The target is the GTPase HflX from a Gammaproteobacteria bacterium.

Target sequence: MLHAKYPNCIVMSAHRNDDVAMLRQAIVAFFQQDLVEAGLFLPWSAQKLRGEIFSSCVVLEERADGEGAFLRVRGPRQAVKVLAEQISQTL

Starting nanobody, numbered sequentially along the chain: QVQLVESGGGLVQAEGSLRLSCLVSGDISRFFFMGWYRQAPGKQREFVARILEDGTTQYADSVRGRFTISKDNSKKTLYLQMGSLQPEDTAVYYCRLFSDDDYWGQGTQVTVSS

Here is the predicted structure of the unmutated complex.
């Protein structure tokens, strides 16, 4: 029984227009959170942050050169900002 | 094809200032970063500054606080404002654009006299 297993996630009555509208708005807001694409340049000396980048963002592409790796990422705006700050602090 | 043309180099006295420009010509759909590198006689080319696509900047310790990198997307131009110049800043300065391909300019000479 869904009610017994998920009482706080009980299926709202479809005949209550206010309940359906609020759920719809919550679902839309969740999927509209600010995702950004950004570049991060990760010098070899800062490679310890690589795992954090991959766990916090989707890495869309990576290009290495003799100094480090460029990573194009997509993720929540705040996560990308924190990663960029962490990279800067290890330089 | 992409080409990088540096300008603004020259002779300047110590404690002086110069602004280098790098005009990017050609069709650029995207890039990872643009930057400035320099090579003094008898030394390997070294990183000076870079600016990423989102505007984030990184600087070599030797120039932090004295140099400022910036870009003007409407003019397709990368800048390096160099202040408090010292004789050890004497070098050929190269513009770099790192994208799917790696582009370098031909360089512009900066000479700082004491």
């Amino acid at each position: 029984m869904l009610h017994a297993k998920y009482p706080n996630c009980i299926v709202m009555s479809a005949h209550r227009n206010d309940d359906v509208a609020m759920l719809r708005q919550a679902i839309v807001a969740f999927f509209q959170q600010d995702l950004v694409e950004a570049g991060l340049f990760l010098p070899w000396s800062a490679q310890k942050l690589r795992g954090e980048i991959f766990s916090s963002c989707v890495v869309l592409e990576e290009r290495a050169d003799g100094e480090g790796a460029f990573l194009r990422v997509r993720g929540p705006r705040q996560a990308v900002k924190v990663l960029a700050e962490q990279i800067s602090q290890t330089l | 094809q992409v080409q990088l043309v540096e300008s603004g180099g020259g002779l300047v006295q110590a404690e002086g200032s110069l602004r280098l420009s790098c005009l990017v010509s050609g069709d650029i759909s995207r890039f990872f970063f643009m930057g400035w590198y320099r090579q003094a006689p008898g030394k390997q080319r070294e990183f000076v500054a870079r600016i990423l696509e989102d505007g984030t900047t990184q600087y070599a310790d030797s120039v932090r606080g004295r140099f400022t990198i910036s870009k003007d997307n409407s003019k397709k131009t990368l800048y390096l404002q160099m202040g408090s110049l010292q004789p050890e800043d004497t070098a050929v300065y190269y513009c770099r654009l790192f994208s799917d391909d790696d582009y370098w300019g031909q360089g512009t000479q900066v000479t700082v006299s004491s």

All structures and outcomes here are computed rather than measured, with each substitution's effect inferred from how favorable the predicted interface looks.

Does Phe32Ile make the predicted binder–target association less stable? Yes, it becomes less stable. Phe32, in the binder's CDR1, rests against the target's Glu61, Arg63 and Phe70, and with isoleucine the complex cannot be modelled reliably. A flat ring may cover these side chains better than a short, branched group can. The starting design remains the current lead.

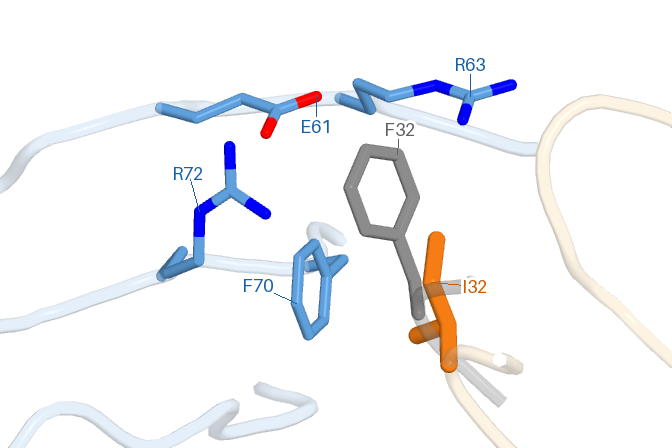
Phe32Ile beside the target's Glu61, Arg63, Phe70 and Arg72, with the old side chain gray, the new one orange and target residues blue. Dashes in these pictures mark polar contacts in a single prediction; the text follows the consensus of the predictions, so the two can differ.

Is predicted binding increased, decreased or unchanged by Ser99Asp? Decreased. Ser99, in CDR3, hydrogen-bonds through its backbone to the target's Arg63, while the variant has no dependable placement. Aspartate has the same backbone, so that bond alone does not explain the loss. Perhaps extra negative charge is unwelcome in a loop whose Asp100 already lies near the target's Glu61.

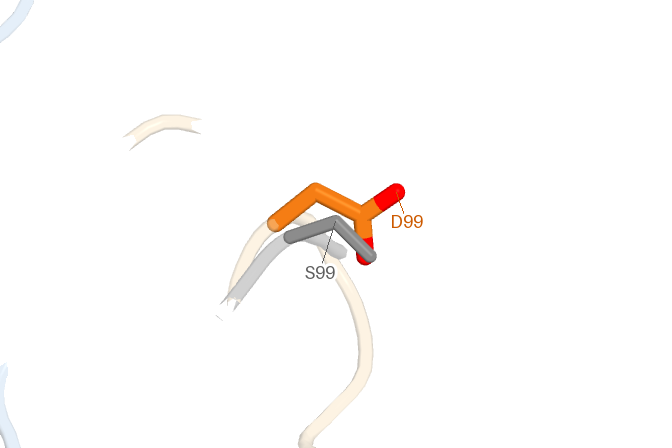
Ser99Asp laid onto the earlier design's pose, with no target residue close enough to draw.

Would leaving Arg96Lys off the panel mean missing a better binder? Yes, it is predicted to bind far better. Arg96, in CDR3, forms a salt bridge with the target's Asp65, and lysine bridges both Asp65 and Glu67. Its compact charged tip seems to fit between the two acids, although other contacts change too. The binder's Phe47 and Phe98 gain the target's Leu91 and Ala64, respectively, while its Phe32 leaves the target's Glu61 and its Ser99 loses the backbone bond. This design becomes the current lead.

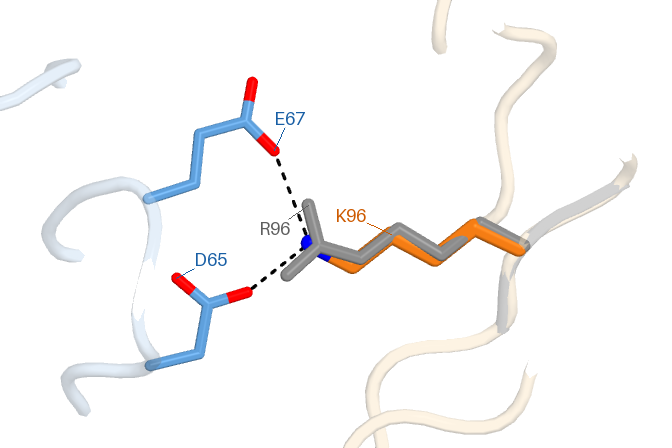
Arg96Lys with the target's Asp65 and Glu67, the old binder laid onto the new pose.

Is modelled binding tighter or looser after Arg50Thr? Much looser. Arg50, in CDR2, does two jobs, lying against the target's Phe41 and forming a salt bridge with its Glu67. Threonine is short and neutral, so it probably can do neither, and no convincing complex emerges. The current lead keeps its arginine.

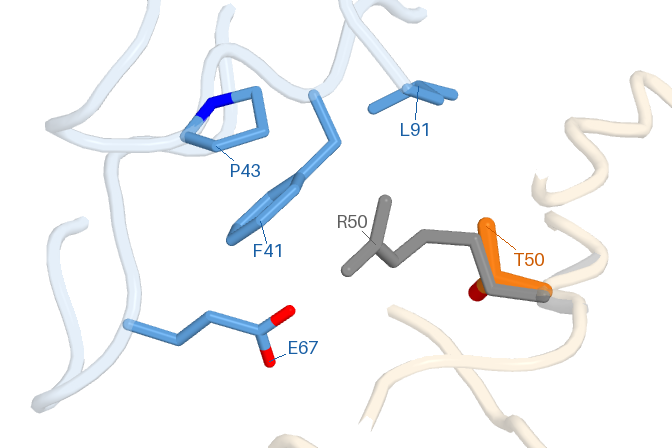
Arg50Thr laid onto the earlier design's pose, near the target's Phe41, Pro43, Glu67 and Leu91.

Is it correct to say that Phe33Ile + Glu53Ser outperforms the current lead? No, it is predicted to fall far short. In CDR1, Phe33 touches the target's Phe41, whereas isoleucine touches Gly39, Leu40, Phe41 and Phe70. In CDR2, Glu53 leans on the target's Phe70, but serine finds no lasting partner. The binder also shifts, costing its Arg30 a salt bridge with the target's Glu61 and its Phe32 the contact with Arg63. Neither substitution can be blamed alone, but touching more residues at one position does not ensure a better interface.

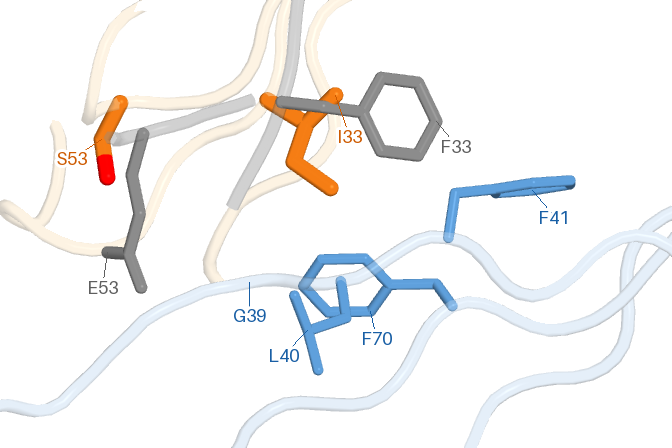
Phe33Ile + Glu53Ser with the target's Gly39, Leu40, Phe41 and Phe70, the old binder laid onto the new pose.

Does Leu52Phe + Tyr59Arg destabilize the modelled complex? Yes, it does. Both positions are in CDR2. Leu52 sits on the target's Gly39 and Leu40, and phenylalanine extends to Phe41 and Phe70 as well. Tyr59 only grazes the target's Ser88 and Leu91, and arginine grazes just Leu91. The binder's Glu53 and Asp102 lose their packing contacts, so the rigid ring may be displacing its surroundings, though the new charge could also be responsible.

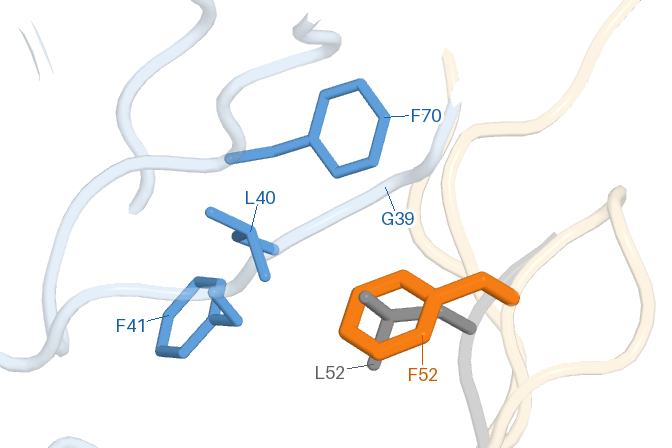
Leu52Phe against the target's Gly39, Leu40, Phe41 and Phe70.

Does Leu52Ile + Asp102Tyr raise predicted binding, lower it or leave it unchanged? It lowers it sharply. Isoleucine moves the branch point of the side chain that covers the target's Gly39 and Leu40. Tyrosine removes a CDR3 negative charge from beside the target's Asp65, which ought to ease repulsion, but it adds considerable bulk. With no trustworthy arrangement to inspect, we cannot tell which substitution does the damage.

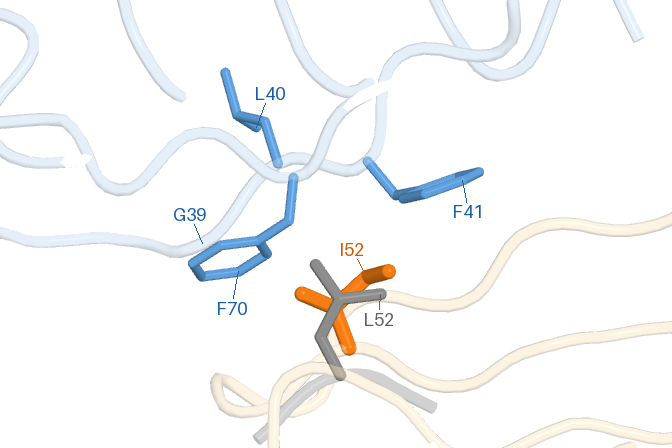
Leu52Ile near the target's Gly39, Leu40, Phe41 and Phe70.

If we passed over Phe98Tyr, would we miss a better binder? No, predicted binding drops steeply. Phe98, in CDR3, lies along the target's Arg63, Ala64 and Asp65, and the tyrosine variant cannot be placed with confidence. The only addition is a hydroxyl, which suggests that the site lacks either room or a hydrogen-bond partner for it.

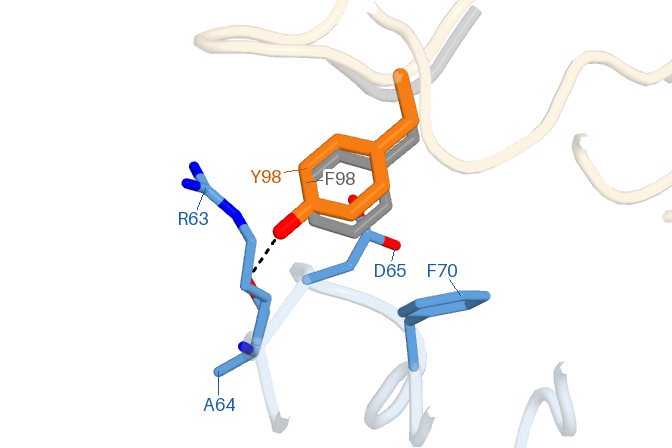
Phe98Tyr beside the target's Arg63, Ala64, Asp65 and Phe70.

Should we expect tighter or looser binding after Arg50Tyr + Phe98Val? Far looser. Tyrosine at 50 might still lie against the target's Phe41 but cannot form a salt bridge with Glu67. Valine at 98 is probably too short to span the target's Arg63 to Asp65. Either could account for the lack of a settled complex, and the current lead stands.

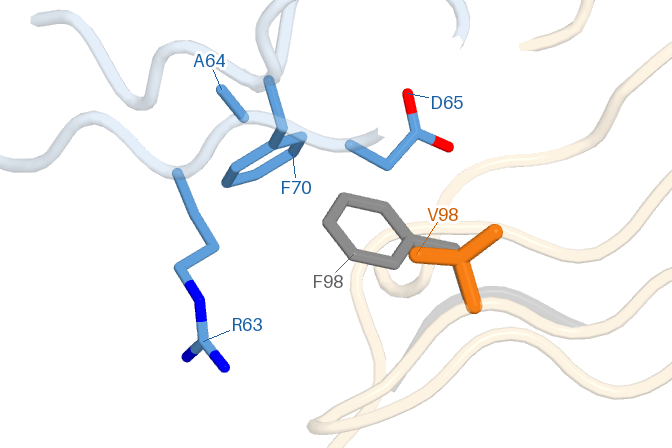
Phe98Val laid onto the earlier design's pose, near the target's Arg63, Ala64, Asp65 and Phe70.

Does Thr56Met + Tyr59Phe outperform the current lead? Yes, it is predicted to bind better. Both sit on the rim of the interface, in CDR2. Thr56 brushes the target's Gly39, and the longer methionine also brushes Ala84. Position 59 loses its hydroxyl and its faint contact with the target's Ser88, while still skimming Leu91. The binder's framework Asp61 gains a backbone-to-backbone hydrogen bond with that leucine. Less polar side chains may let this edge settle closer, though the credit cannot be divided. Both substitutions enter the current lead.

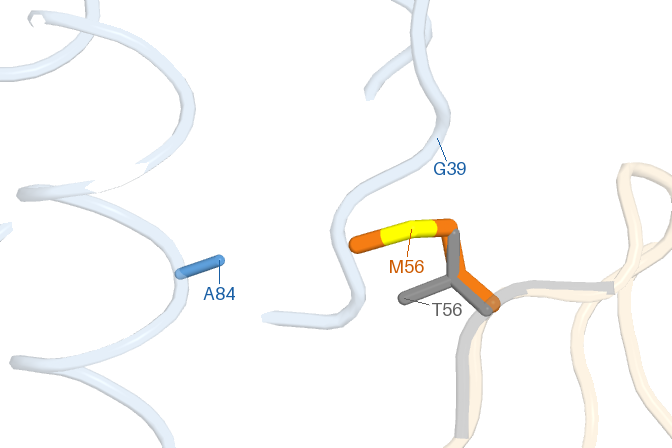
Thr56Met with the target's Gly39 and Ala84.

Is the predicted association less stable with Arg50Ile + Asp100Gln? Yes, much less, and the binder's position becomes uncertain. Asp100, in CDR3, makes only glancing contact with the target's Arg63, whereas Arg50 engages its Phe41 and Glu67. Isoleucine is greasy but has neither arginine's reach nor its charge. Since replacing Arg50 with threonine was harmful by itself, position 50 is the likelier culprit.

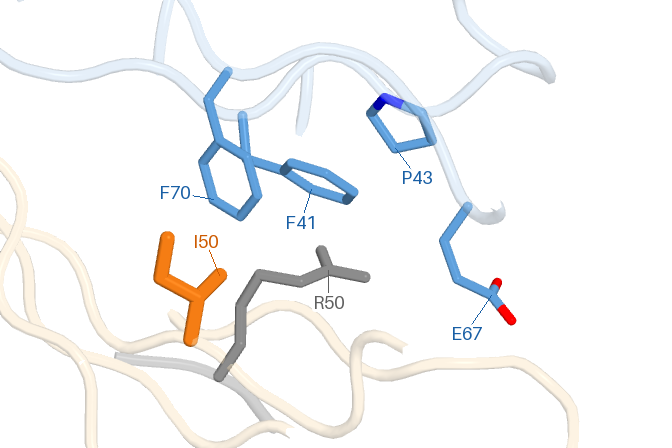
Arg50Ile near the target's Phe41, Pro43, Glu67 and Phe70.

How would you classify computed binding after Phe32Met: increased, decreased or unchanged? Greatly decreased. Methionine meets the target's Arg63 and Phe70 just as phenylalanine does, and the small changes elsewhere do not explain so large a drop. Taken with the isoleucine result, this suggests that being hydrophobic is not enough here. The flat aromatic face may be what suits the target's arginine and neighboring ring.

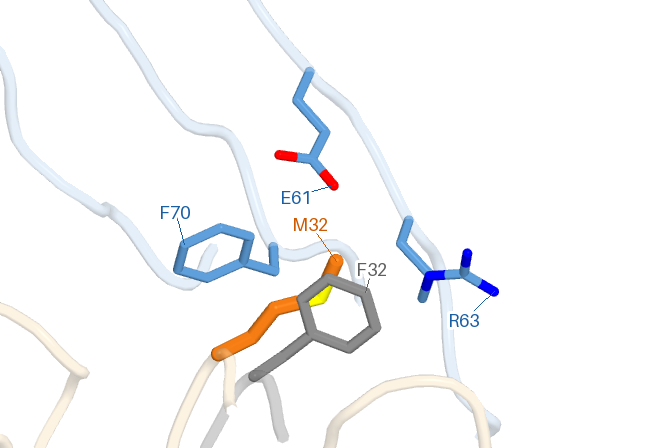
Phe32Met with the target's Glu61, Arg63 and Phe70.

Would discarding Phe32Trp + Asp54Ser cost us a better binder? No, it is expected to bind far worse. Tryptophan keeps the target's Arg63 and Phe70 and adds Glu61. In CDR2, however, Asp54 hydrogen-bonds to the backbone of the target's Gly39, which serine hardly reaches. The binder's Asp61 also loses its bond to the target's Leu91, and its Lys96 loses the bridge to Glu67. An oversized ring, the missing Asp54 bond or both may unsettle the interface.

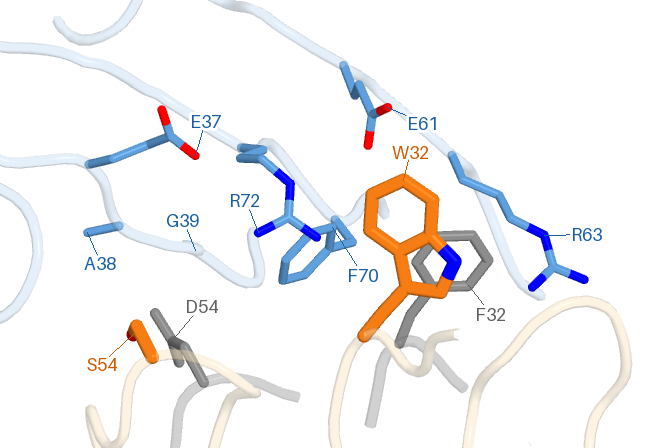
Phe32Trp + Asp54Ser with the target's Glu37, Ala38, Gly39, Glu61, Arg63, Phe70 and Arg72.

Does the prediction give tighter or looser binding for Leu52Met + Phe98Met? Tighter. In the current lead, Leu52 touches the target's Gly39, Leu40 and Phe70, and methionine exchanges Leu40 for Phe41. At 98, methionine keeps the target's Arg63 and Asp65, gives up Ala64, and reaches Phe41 and Phe70. The two flexible side chains thus converge on the same pair of rings, plausibly molding to them better than branched or rigid ones. The binder's Phe32 also regains the target's Glu61, and its Ser99 recovers the backbone bond to Arg63. Neither methionine is tested alone, and the pair is carried into the current lead.

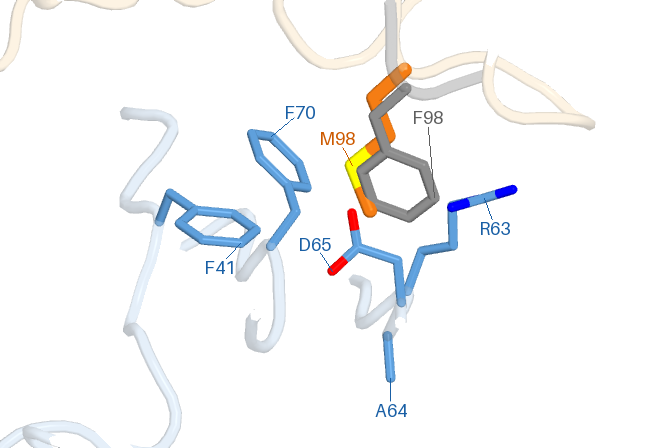
Phe98Met among the target's Phe41, Arg63, Ala64, Asp65 and Phe70.

Is it fair to say that Gln58Glu beats the current lead? No, its predicted binding is far poorer, with no reliable fit to the target. Gln58, in CDR2, hydrogen-bonds to the backbone of the target's Phe41 and rests on Leu91. Glutamate has almost the same shape, but it cannot donate a hydrogen bond and would put a charge among nonpolar residues. The neutral amide is probably what matters.

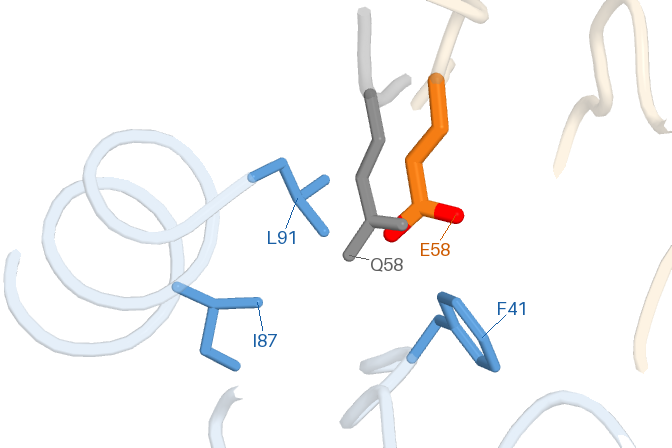
Gln58Glu near the target's Phe41, Ile87 and Leu91.

Does Gln58Val + Ser99Glu make the modelled association less stable? Yes, markedly, and again no clear binding arrangement appears. Valine's side chain cannot hydrogen-bond to the backbone of the target's Phe41. Glutamate puts an acid where the binder's Ser99 contacts the target's Arg63 through its backbone. Each echoes an earlier unfavorable substitution, so both may contribute.

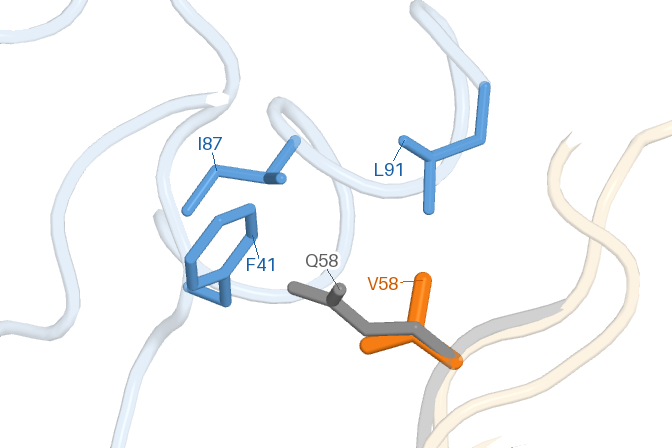
Gln58Val laid onto the earlier design's pose, near the target's Phe41, Ile87 and Leu91.

Is predicted binding increased, decreased or unchanged with Phe59Val? Essentially unchanged. Both side chains just skim the target's Leu91, so the ring seems dispensable at this edge of CDR2. The binder's Lys96 loses its bridge to the target's Glu67 at little apparent cost, which cautions against crediting that bridge alone for lysine's benefit. The current lead retains Phe59.

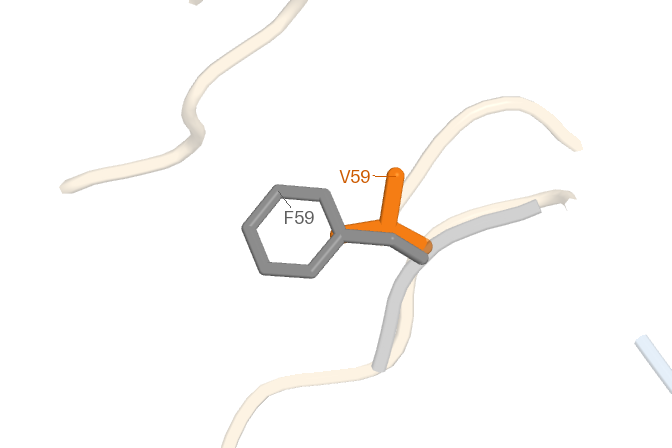
Phe59Val, with no target residue close enough to draw.

The best design overall carries Leu52Met + Thr56Met + Tyr59Phe + Arg96Lys + Phe98Met. Its interface is modelled with confidence, and it is predicted to bind far better than the starting nanobody.

Final sequence: QVQLVESGGGLVQAEGSLRLSCLVSGDISRFFFMGWYRQAPGKQREFVARIMEDGMTQFADSVRGRFTISKDNSKKTLYLQMGSLQPEDTAVYYCKLMSDDDYWGQGTQVTVSS

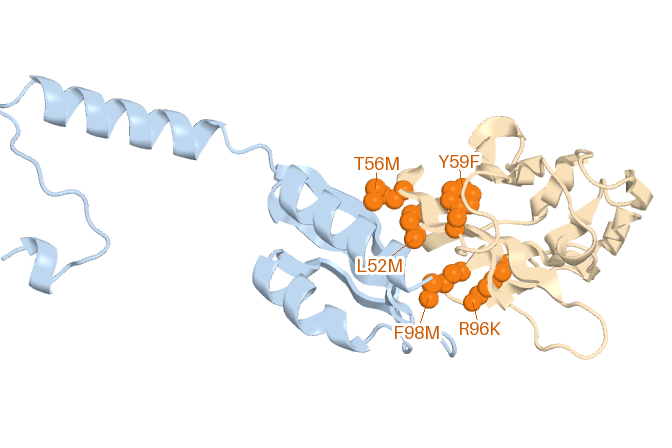
The whole final complex, with the target pale blue, the binder pale orange and side chains that differ from the start as orange spheres.

What, then, does this target want from a binder? The predictions favor nonpolar cover for the target's strand residues Phe41 and Phe70, supplied by the binder's flexible Met52 and Met98 together with Phe32 and Phe33. Position 32 does best with phenylalanine, whose ring also lies against the target's Arg63. The target's acids call for positive partners: the binder's Arg50 for Glu67, Lys96 for Asp65 and Glu67, and Arg30 for Glu61. Of these choices, lysine over arginine at 96 brings the largest predicted gain.

The predictions also favor keeping the binder's hydrogen bonds to the target's backbone, from the neutral amide of Gln58 to Phe41 and, less certainly, from Asp54 to Gly39. At the rim, they prefer nonpolar residues at binder positions 56 and 59 as a pair, with latitude in size at 59. They argue against removing the long, charged side chain at binder position 50, replacing the ring at 32 with an aliphatic group, adding a hydroxyl at 98, or placing an acid at 58 or 99.